User: What surface of the target does the binder cover?

Model: It covers a patch of strands, adjoining loops and a little helix on a homeodomain-like domain-containing protein from Pseudomonadota. The strands carry two tyrosines and a cysteine.

User: The target sequence is: MIIDEVHIPKIPANVAPYVKALGADEAMRLFLSIGGSCIYLPATSTERSVAARTIGEHNVECLAREIGPGYIKIPLARKWVAATMKAKGASHNEIARTLRADVATVRRWFNDENQMSLFRD

The starting 72-residue minibinder is: SNAMDRAALRRFLEANGLPPLSPREQDDWIEAALEENRPLIERMVDPAVSPEEKERLFVEALQRYLEARRRQ

Computed backbone of the complex, before any changes:
């Protein structure tokens, strides 16, 4: 292996469908904008649907195809987002500001041996 | 998922003597009912809530939505 995968975070099961449907960057943007919120994924997406106005018609189509239409709760995915930003070179301060979390909390996530547990939730 | 939501809506419409809806109308109804009853929906996504209770909460949201429309 020419590059160690130490900076590529494992994907929790509740996050994986979003990364598969949208890719890592777009999934991260989704979680940051509406993580923790519930949306209805319609089978017949249009720009007028609440979902399309919230996350864009393309994202609705991709998620509905991958997850199926229906009511879903968007993960907060804070630990996965933090790990993904860190793998891309973000500082702890940048991560804390983006997640609206204390820098001390972010540092604790990355300073102890429980980084594997960040990807379980 | 979608199959449960659409099936519950179809049964709800039949039980209330309402005509079937097109797929687009089904999505519009479901979205409107959910937006008007967000506290019920927050319980629907709780993994500790059984599938039977989730459907009951969804039907409750539909009922509230139908009653609101009849007052128009």
């Amino acid at each position: 292996m020419i590059i160690d995968e130490v900076h590529i975070p494992k994907i929790p099961a509740n996050v994986a469908p979003y990364v598969k449907a949208l890719g890592a960057d777009e999934a991260m943007r989704l979680f940051l904008s509406i993580g923790g919120s519930c949306i209805y994924l319609p089978a017949t997406s249009t720009e007028r649907s609440v979902a399309a106005r919230t996350i864009g018609e393309h994202n609705v189509e991709c998620l509905a195809r991958e997850i199926g239409p229906g009511y879903i709760k968007i993960p907060l995915a804070r630990k996965w987002v933090a790990a993904t930003m860190k793998a891309k070179g973000a500082s702890h301060n940048e991560i804390a500001r983006t997640l609206r979390a204390d820098v001390a909390t972010v540092r604790r996530w990355f300073n102890d041996e429980n980084q594997m547990s960040l990807f379980r939730d | 998922s979608n199959a449960m939501d659409r099936a519950a809506l179809r049964r709800f419409l039949e039980a209330n003597g309402l005509p079937p809806l097109s797929p687009r109308e089904q999505d519009d109804w479901i979205e409107a009912a959910l937006e008007e009853n967000r506290p019920l929906i927050e319980r629907m996504v709780d993994p500790a809530v059984s599938p039977e209770e989730k459907e009951r909460l969804f039907v409750e949201a539909l009922q509230r939505y139908l009653e609101a429309r009849r007052r128009q």

What kind of evidence is there?

Model: Every structure, gain, loss and neutral result here is a computational estimate, not a measurement. I mark the target's residues as such; all others are the binder's.

User: Does p.Ile41Met give the target a stronger partner than the starting design?

Model: Yes, a far stronger one is predicted, and the substitution is kept. The start has no reliable placement, whereas Met41, in helix 3, lies against target Cys38, Ile39, Tyr40 and Tyr71. Flexible methionine may fit these strands better than branched isoleucine.

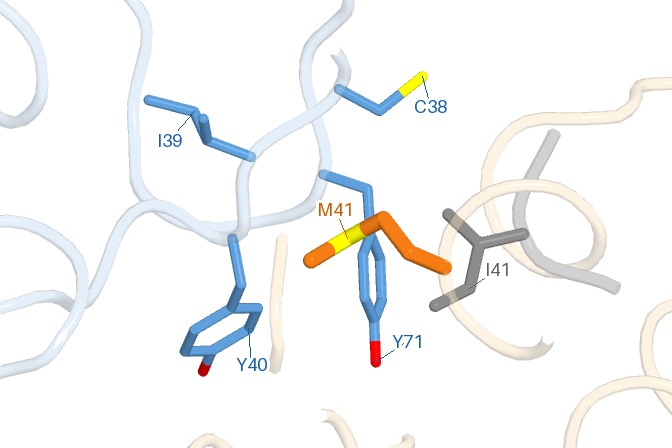
Position 41 with p.Ile41Met, old side chain gray and new orange, beside target Cys38, Ile39, Tyr40 and Tyr71 in blue. Here and below, any dashes link polar atoms that lie close in one sampled model; only those that persist from model to model count as bonds in the text.

User: How do p.Ser1Asn, p.Asp27Trp and p.Glu31Val change affinity?

Model: They lower predicted affinity sharply, leaving no dependable pose. Beforehand, Ser1 makes a backbone hydrogen bond with target Pro69. In helix 2, Asp27 bonds to target Tyr40 and Ala43, and Glu31 to the backbone of target Val50 and Ala51. Hydrophobic replacements probably cannot stand in for these carboxylates, though no substitution is isolated.

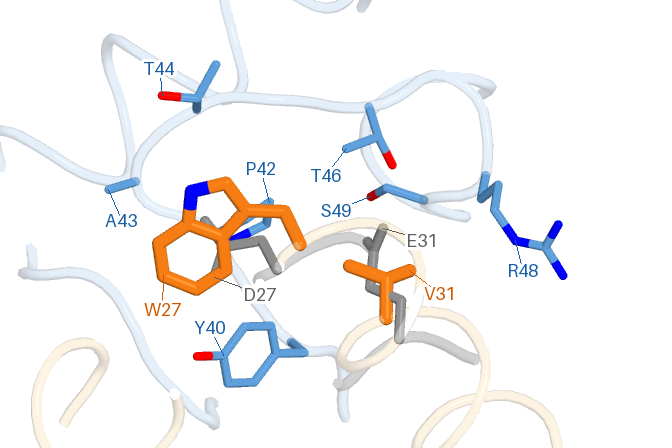
Substitutions p.Asp27Trp and p.Glu31Val, with target Tyr40, Pro42, Ala43 and Ser49.

User: How would p.Leu34Tyr change the interaction?

Model: It would be expected to weaken it greatly. Leu34, in helix 2, touches target Tyr40 and Tyr71, while the variant has no settled placement. The larger ring may not fit in this background.

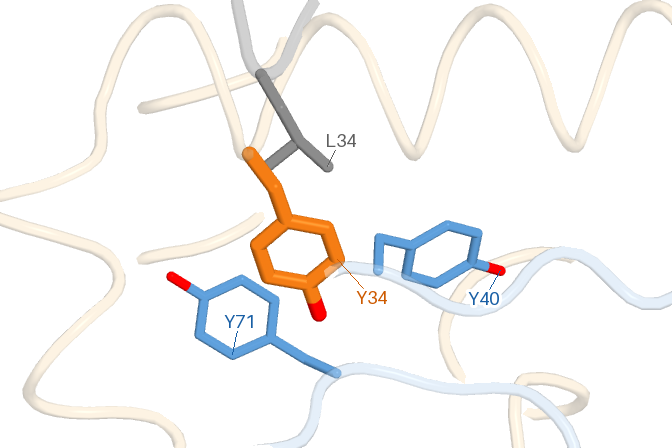
Substitution p.Leu34Tyr, with target Tyr40 and Tyr71.

User: Do p.Glu31Asn, p.Leu34Val and p.Met41Phe make a stronger partner than the best design so far?

Model: No, a much weaker one is predicted, with no trustworthy pose. All three original residues touch target Tyr40, so shortening two and making the third rigid may spoil the fit around it.

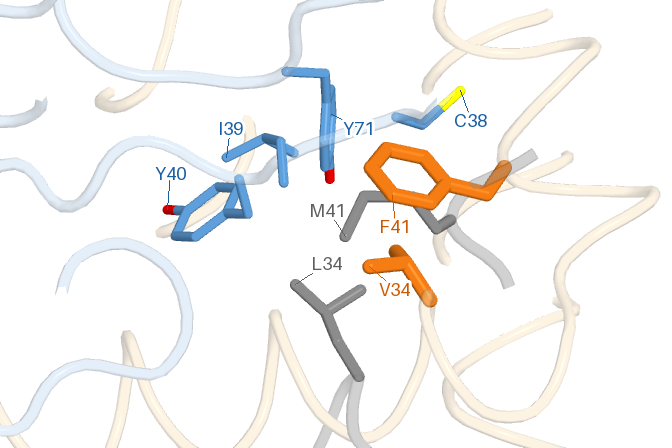
Substitutions p.Leu34Val and p.Met41Phe, with target Cys38, Ile39, Tyr40 and Tyr71.

User: What do p.Asn2Lys, p.Ile30Glu and p.Glu31Asp do to affinity?

Model: Computed affinity falls steeply, and the placement becomes uncertain. These positions also surround target Tyr40. Losing Asn2's hydrogen bond to it, putting charge where Ile30 packs, or shortening Glu31's reach could each contribute.

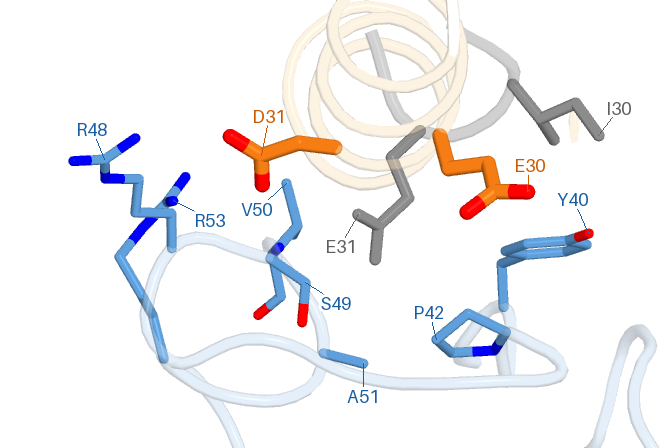
Substitutions p.Ile30Glu and p.Glu31Asp laid onto the earlier design's pose, with target Tyr40, Ser49, Val50 and Ala51.

User: How would p.Asn2His, p.Asp5Leu and p.Leu34Tyr affect the interaction?

Model: They are predicted to strengthen it, and all three carry forward. In helix 1, His2 preserves the hydrogen bond to target Tyr40, while Leu5 gives up one to target Tyr71 but offers that ring a nonpolar neighbour. Tyr34 touches only the latter tyrosine, and Asp27 gains a bond to the backbone of target Thr44. Since Tyr34 alone is harmful, the helix 1 substitutions seem to help accommodate it.

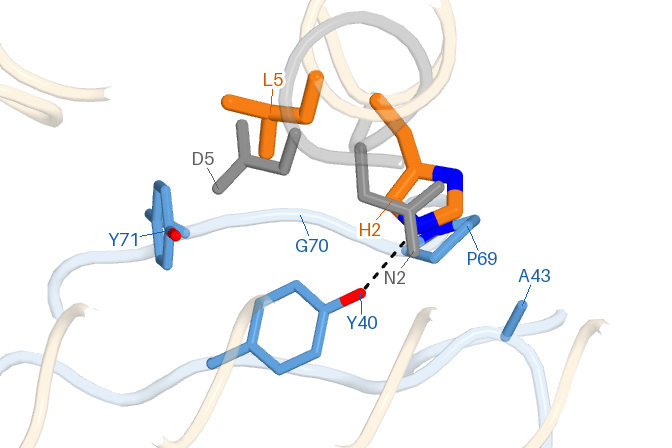
Substitutions p.Asn2His and p.Asp5Leu, with target Tyr40, Pro69, Gly70 and Tyr71.

User: Does reverting with p.Tyr34Leu make a stronger partner?

Model: No, a weaker one is predicted. Leucine touches target Tyr40 instead of target Tyr71, which also loses its contacts with Ile30 and Met41. The preferred residue at position 34 thus depends on the rest of the binder.

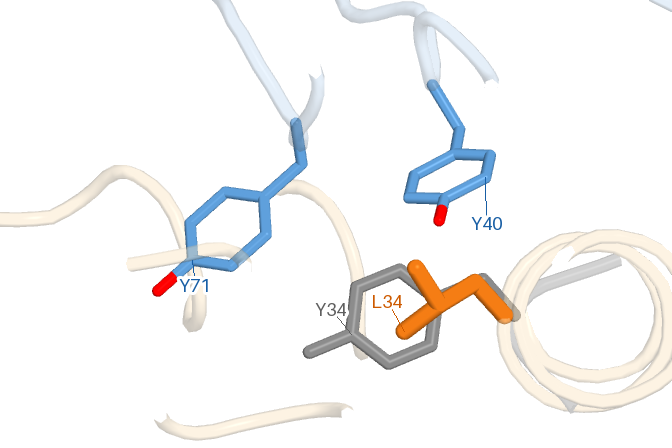
Substitution p.Tyr34Leu, with target Tyr40 and Tyr71.

User: How does p.Glu35Tyr change affinity?

Model: It raises predicted affinity, making this variant the best design so far. Tyr35, in helix 2, still rests on target Val50 and adds a hydrogen bond to the backbone of target Tyr40, while Tyr34 gains contact with target Cys38. Tyrosine's long reach may let it pack and bond at once.

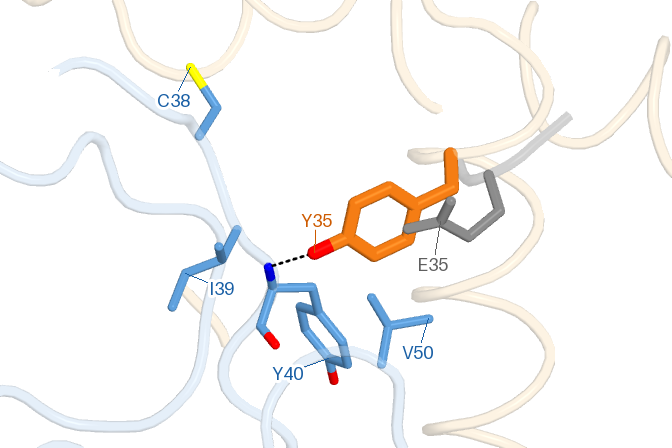
Substitution p.Glu35Tyr, with target Cys38, Ile39, Tyr40 and Val50.

User: With Tyr35 present, how would p.Tyr34Leu change the interaction?

Model: It would again weaken the modelled interaction. Position 34 trades target Cys38 and Tyr71 for target Tyr40, and Ile30 loses its hold on target Tyr71. The ring appears to help seat helix 2.

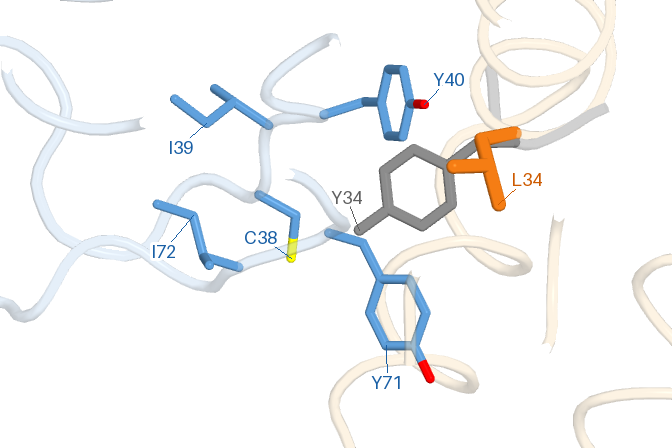
Substitution p.Tyr34Leu, with target Cys38, Tyr40 and Tyr71.

User: Does p.Ile30Trp give the target a stronger partner?

Model: No, the prediction is a weaker one. Tryptophan retains isoleucine's contacts with target Tyr40 and Tyr71, but His2 loses its bond and packing with target Tyr40, perhaps through crowding.

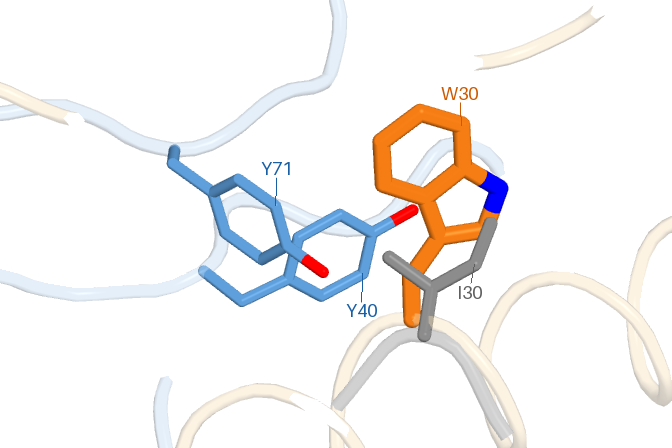
Substitution p.Ile30Trp, with target Tyr40 and Tyr71.

User: What does p.Phe58Glu do to affinity?

Model: It greatly lowers predicted affinity, and no reliable pose remains. Phe58, in helix 4, only grazes target Tyr71, so direct contact explains little. A charge here may disrupt the binder's own hydrophobic core.

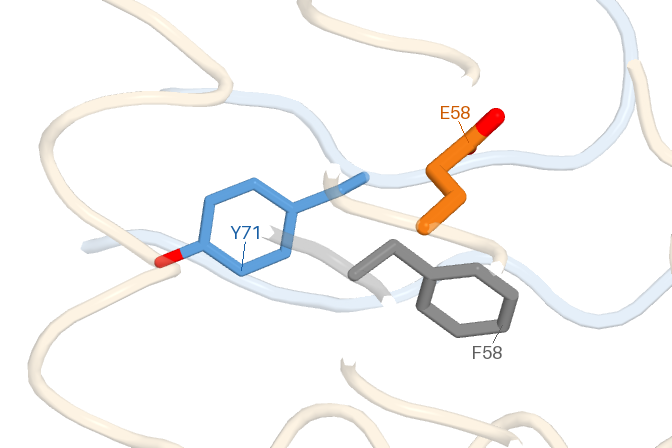
Substitution p.Phe58Glu, with target Tyr71.

User: How would p.Asp28Glu, p.Ile30Leu and p.Pro51Arg alter the interaction?

Model: They would be expected to weaken it. Glu28 gains a salt bridge to target Arg48, but Leu30 stops packing against target Tyr71, and Tyr35 loses its bond to target Tyr40. Position 51 has no lasting contact either way. The salt bridge apparently cannot offset the losses.

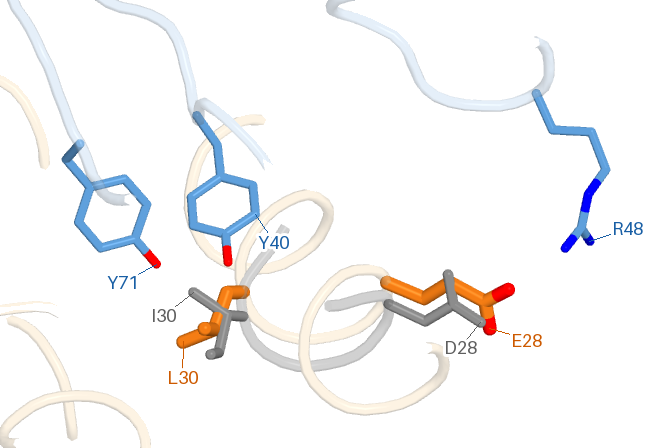
Substitutions p.Asp28Glu and p.Ile30Leu, with target Tyr40, Arg48 and Tyr71.

User: Do p.His2Asn, p.Arg24Tyr and p.Ile30Glu make a stronger partner?

Model: No, a far weaker one is predicted, without a convincing placement. Arg24 only brushes target Thr44, whereas His2 and Ile30 both engage target Tyr40. Glutamate beside the target's tyrosines is again a suspect, but is not tested alone.

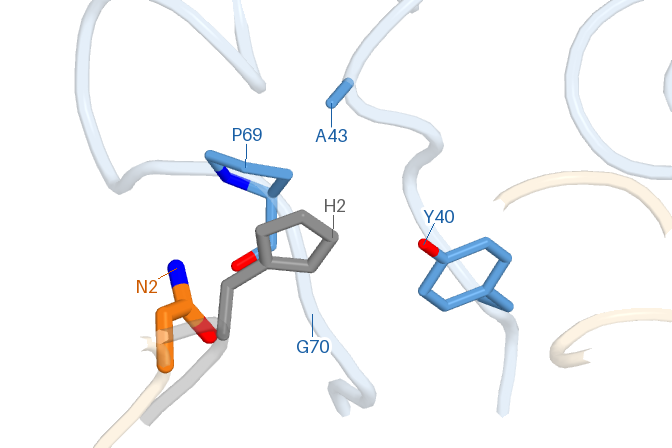
Substitution p.His2Asn laid onto the earlier design's pose, with target Tyr40, Ala43, Pro69 and Gly70.

User: How does p.Pro23Arg change affinity?

Model: It lowers computed affinity. Either residue just skims target Thr44, and elsewhere Val45 loses contact with target Cys38 while Tyr34 gains a bond to it. The contacts give no clear explanation; proline may help start helix 2.

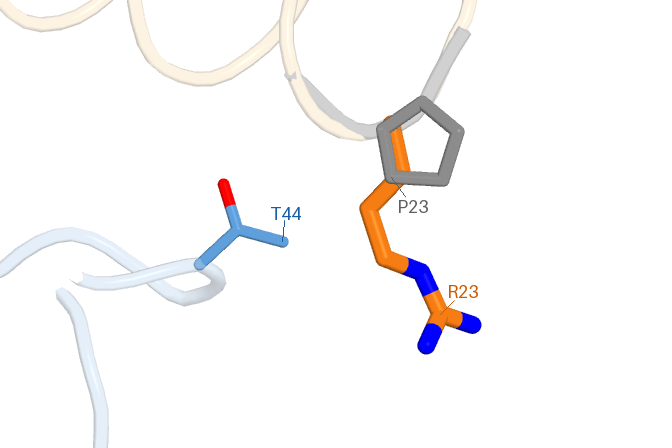
Substitution p.Pro23Arg, with target Thr44.

User: How would p.Ile30Leu, p.Tyr35Glu and p.Leu57Ile change the interaction?

Model: They are predicted to leave it about the same, and are not kept. Leu30 loses packing against target Tyr71, Glu35 lacks the bond to target Tyr40, and position 57 makes no lasting contact. New contacts from Tyr34 and Glu42 to target Cys38 may compensate.

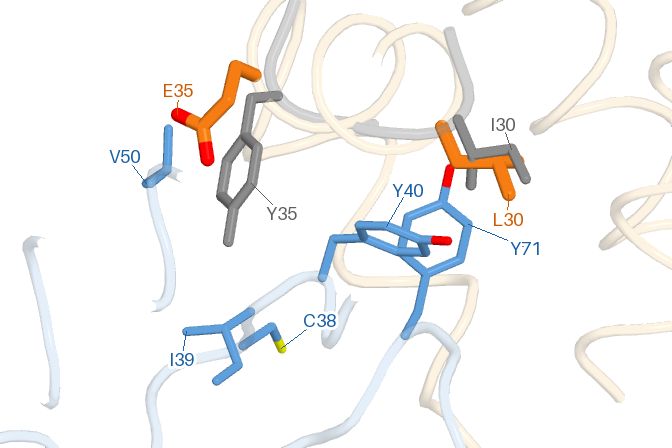
Substitutions p.Ile30Leu and p.Tyr35Glu, with target Cys38, Tyr40, Val50 and Tyr71.

User: Do p.Glu31Asp, p.Tyr34Phe and p.Glu42Trp give the target a stronger partner?

Model: No, a much weaker one is predicted, although Phe34 adds contact with target Ile39 and Trp42 newly reaches target Cys38 and Lys73. The shorter Asp31 keeps its hydrogen bond but stops packing against target Ser49 and Val50. That loss or tryptophan's bulk could contribute.

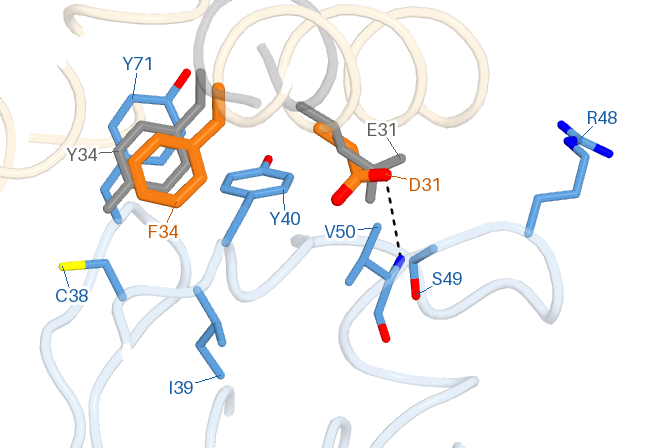
Substitutions p.Glu31Asp and p.Tyr34Phe, with target Cys38, Tyr40, Ser49, Val50 and Tyr71.

User: How does p.Tyr34Phe alone change affinity?

Model: Predicted affinity is about unchanged, and Tyr34 stays. Both rings lie against target Cys38 and Tyr71, so the hydroxyl seems dispensable. This points to Asp31, Trp42 or the combination in the previous variant.

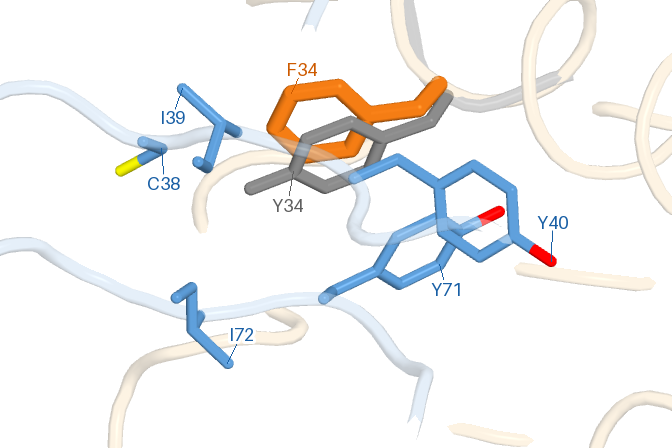
Substitution p.Tyr34Phe, with target Cys38, Tyr40 and Tyr71.

User: How would p.His2Arg affect the interaction?

Model: It would greatly weaken the modelled interaction. Arginine still touches target Pro69 but loses target Tyr40 and Gly70, and Tyr35's bond to the target backbone disappears too. Compact histidine probably places its hydrogen-bonding group where long, charged arginine cannot.

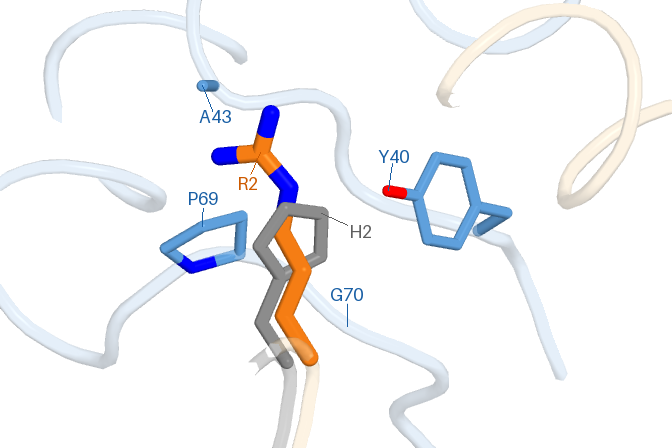
Substitution p.His2Arg, with target Tyr40, Pro69 and Gly70.

User: Does p.Glu42Met make a stronger partner?

Model: No, a roughly equivalent one is predicted, so Glu42 stays. Neither side chain at this helix 3 position holds a lasting target contact, which probably explains the indifference.

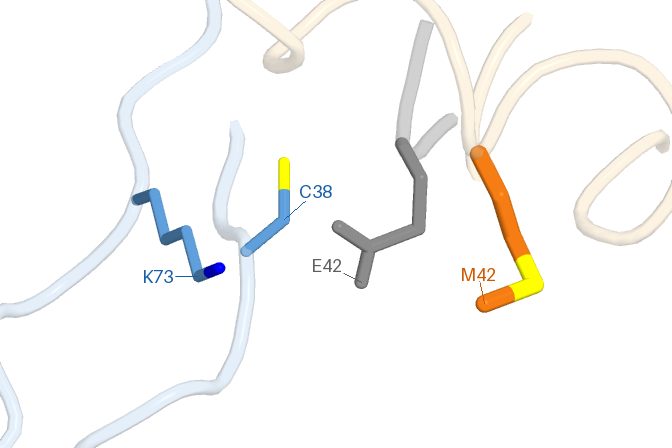
Substitution p.Glu42Met, with target Cys38 and Lys73.

User: Which design comes out best overall?

Model: The one carrying p.Asn2His, p.Asp5Leu, p.Leu34Tyr, p.Glu35Tyr and p.Ile41Met. It has a confidently modelled interface and is predicted to bind far better than the start.

Its sequence is: SHAMLRAALRRFLEANGLPPLSPREQDDWIEAAYYENRPLMERMVDPAVSPEEKERLFVEALQRYLEARRRQ

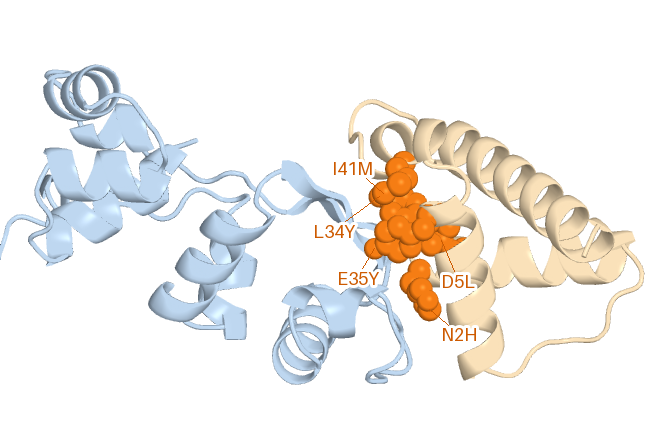
The whole final complex, target pale blue and binder pale orange, with side chains that differ from the start as orange spheres.

User: What does this target want from a binder?

Model: The predictions favor a close fit around target Tyr40 and Tyr71. Target Tyr71 takes nonpolar packing from Leu5, Ile30, Met44, Val45 and a ring at position 34. Tyrosine or phenylalanine serves there, though the ring's benefit appears only with His2 and Leu5 present. Met41 brings a large early gain, yet is not among the final design's steady contacts.

Around target Tyr40, they favor side chains that both pack and hydrogen-bond: compact His2, Asp27 reaching the loop at target Ala43 and Thr44, and Glu31 reaching target Val50. Tyr35 helps as a single substitution, although one combined variant does about as well without it.

They disfavor arginine at position 2 or 23, tryptophan at 30 and glutamate at 58. Variants that replace Asp27 or Glu31, or put glutamate at 30, also fare badly, though always alongside other substitutions. Extra contacts at the edge are no reason to give up the fit around the two target tyrosines.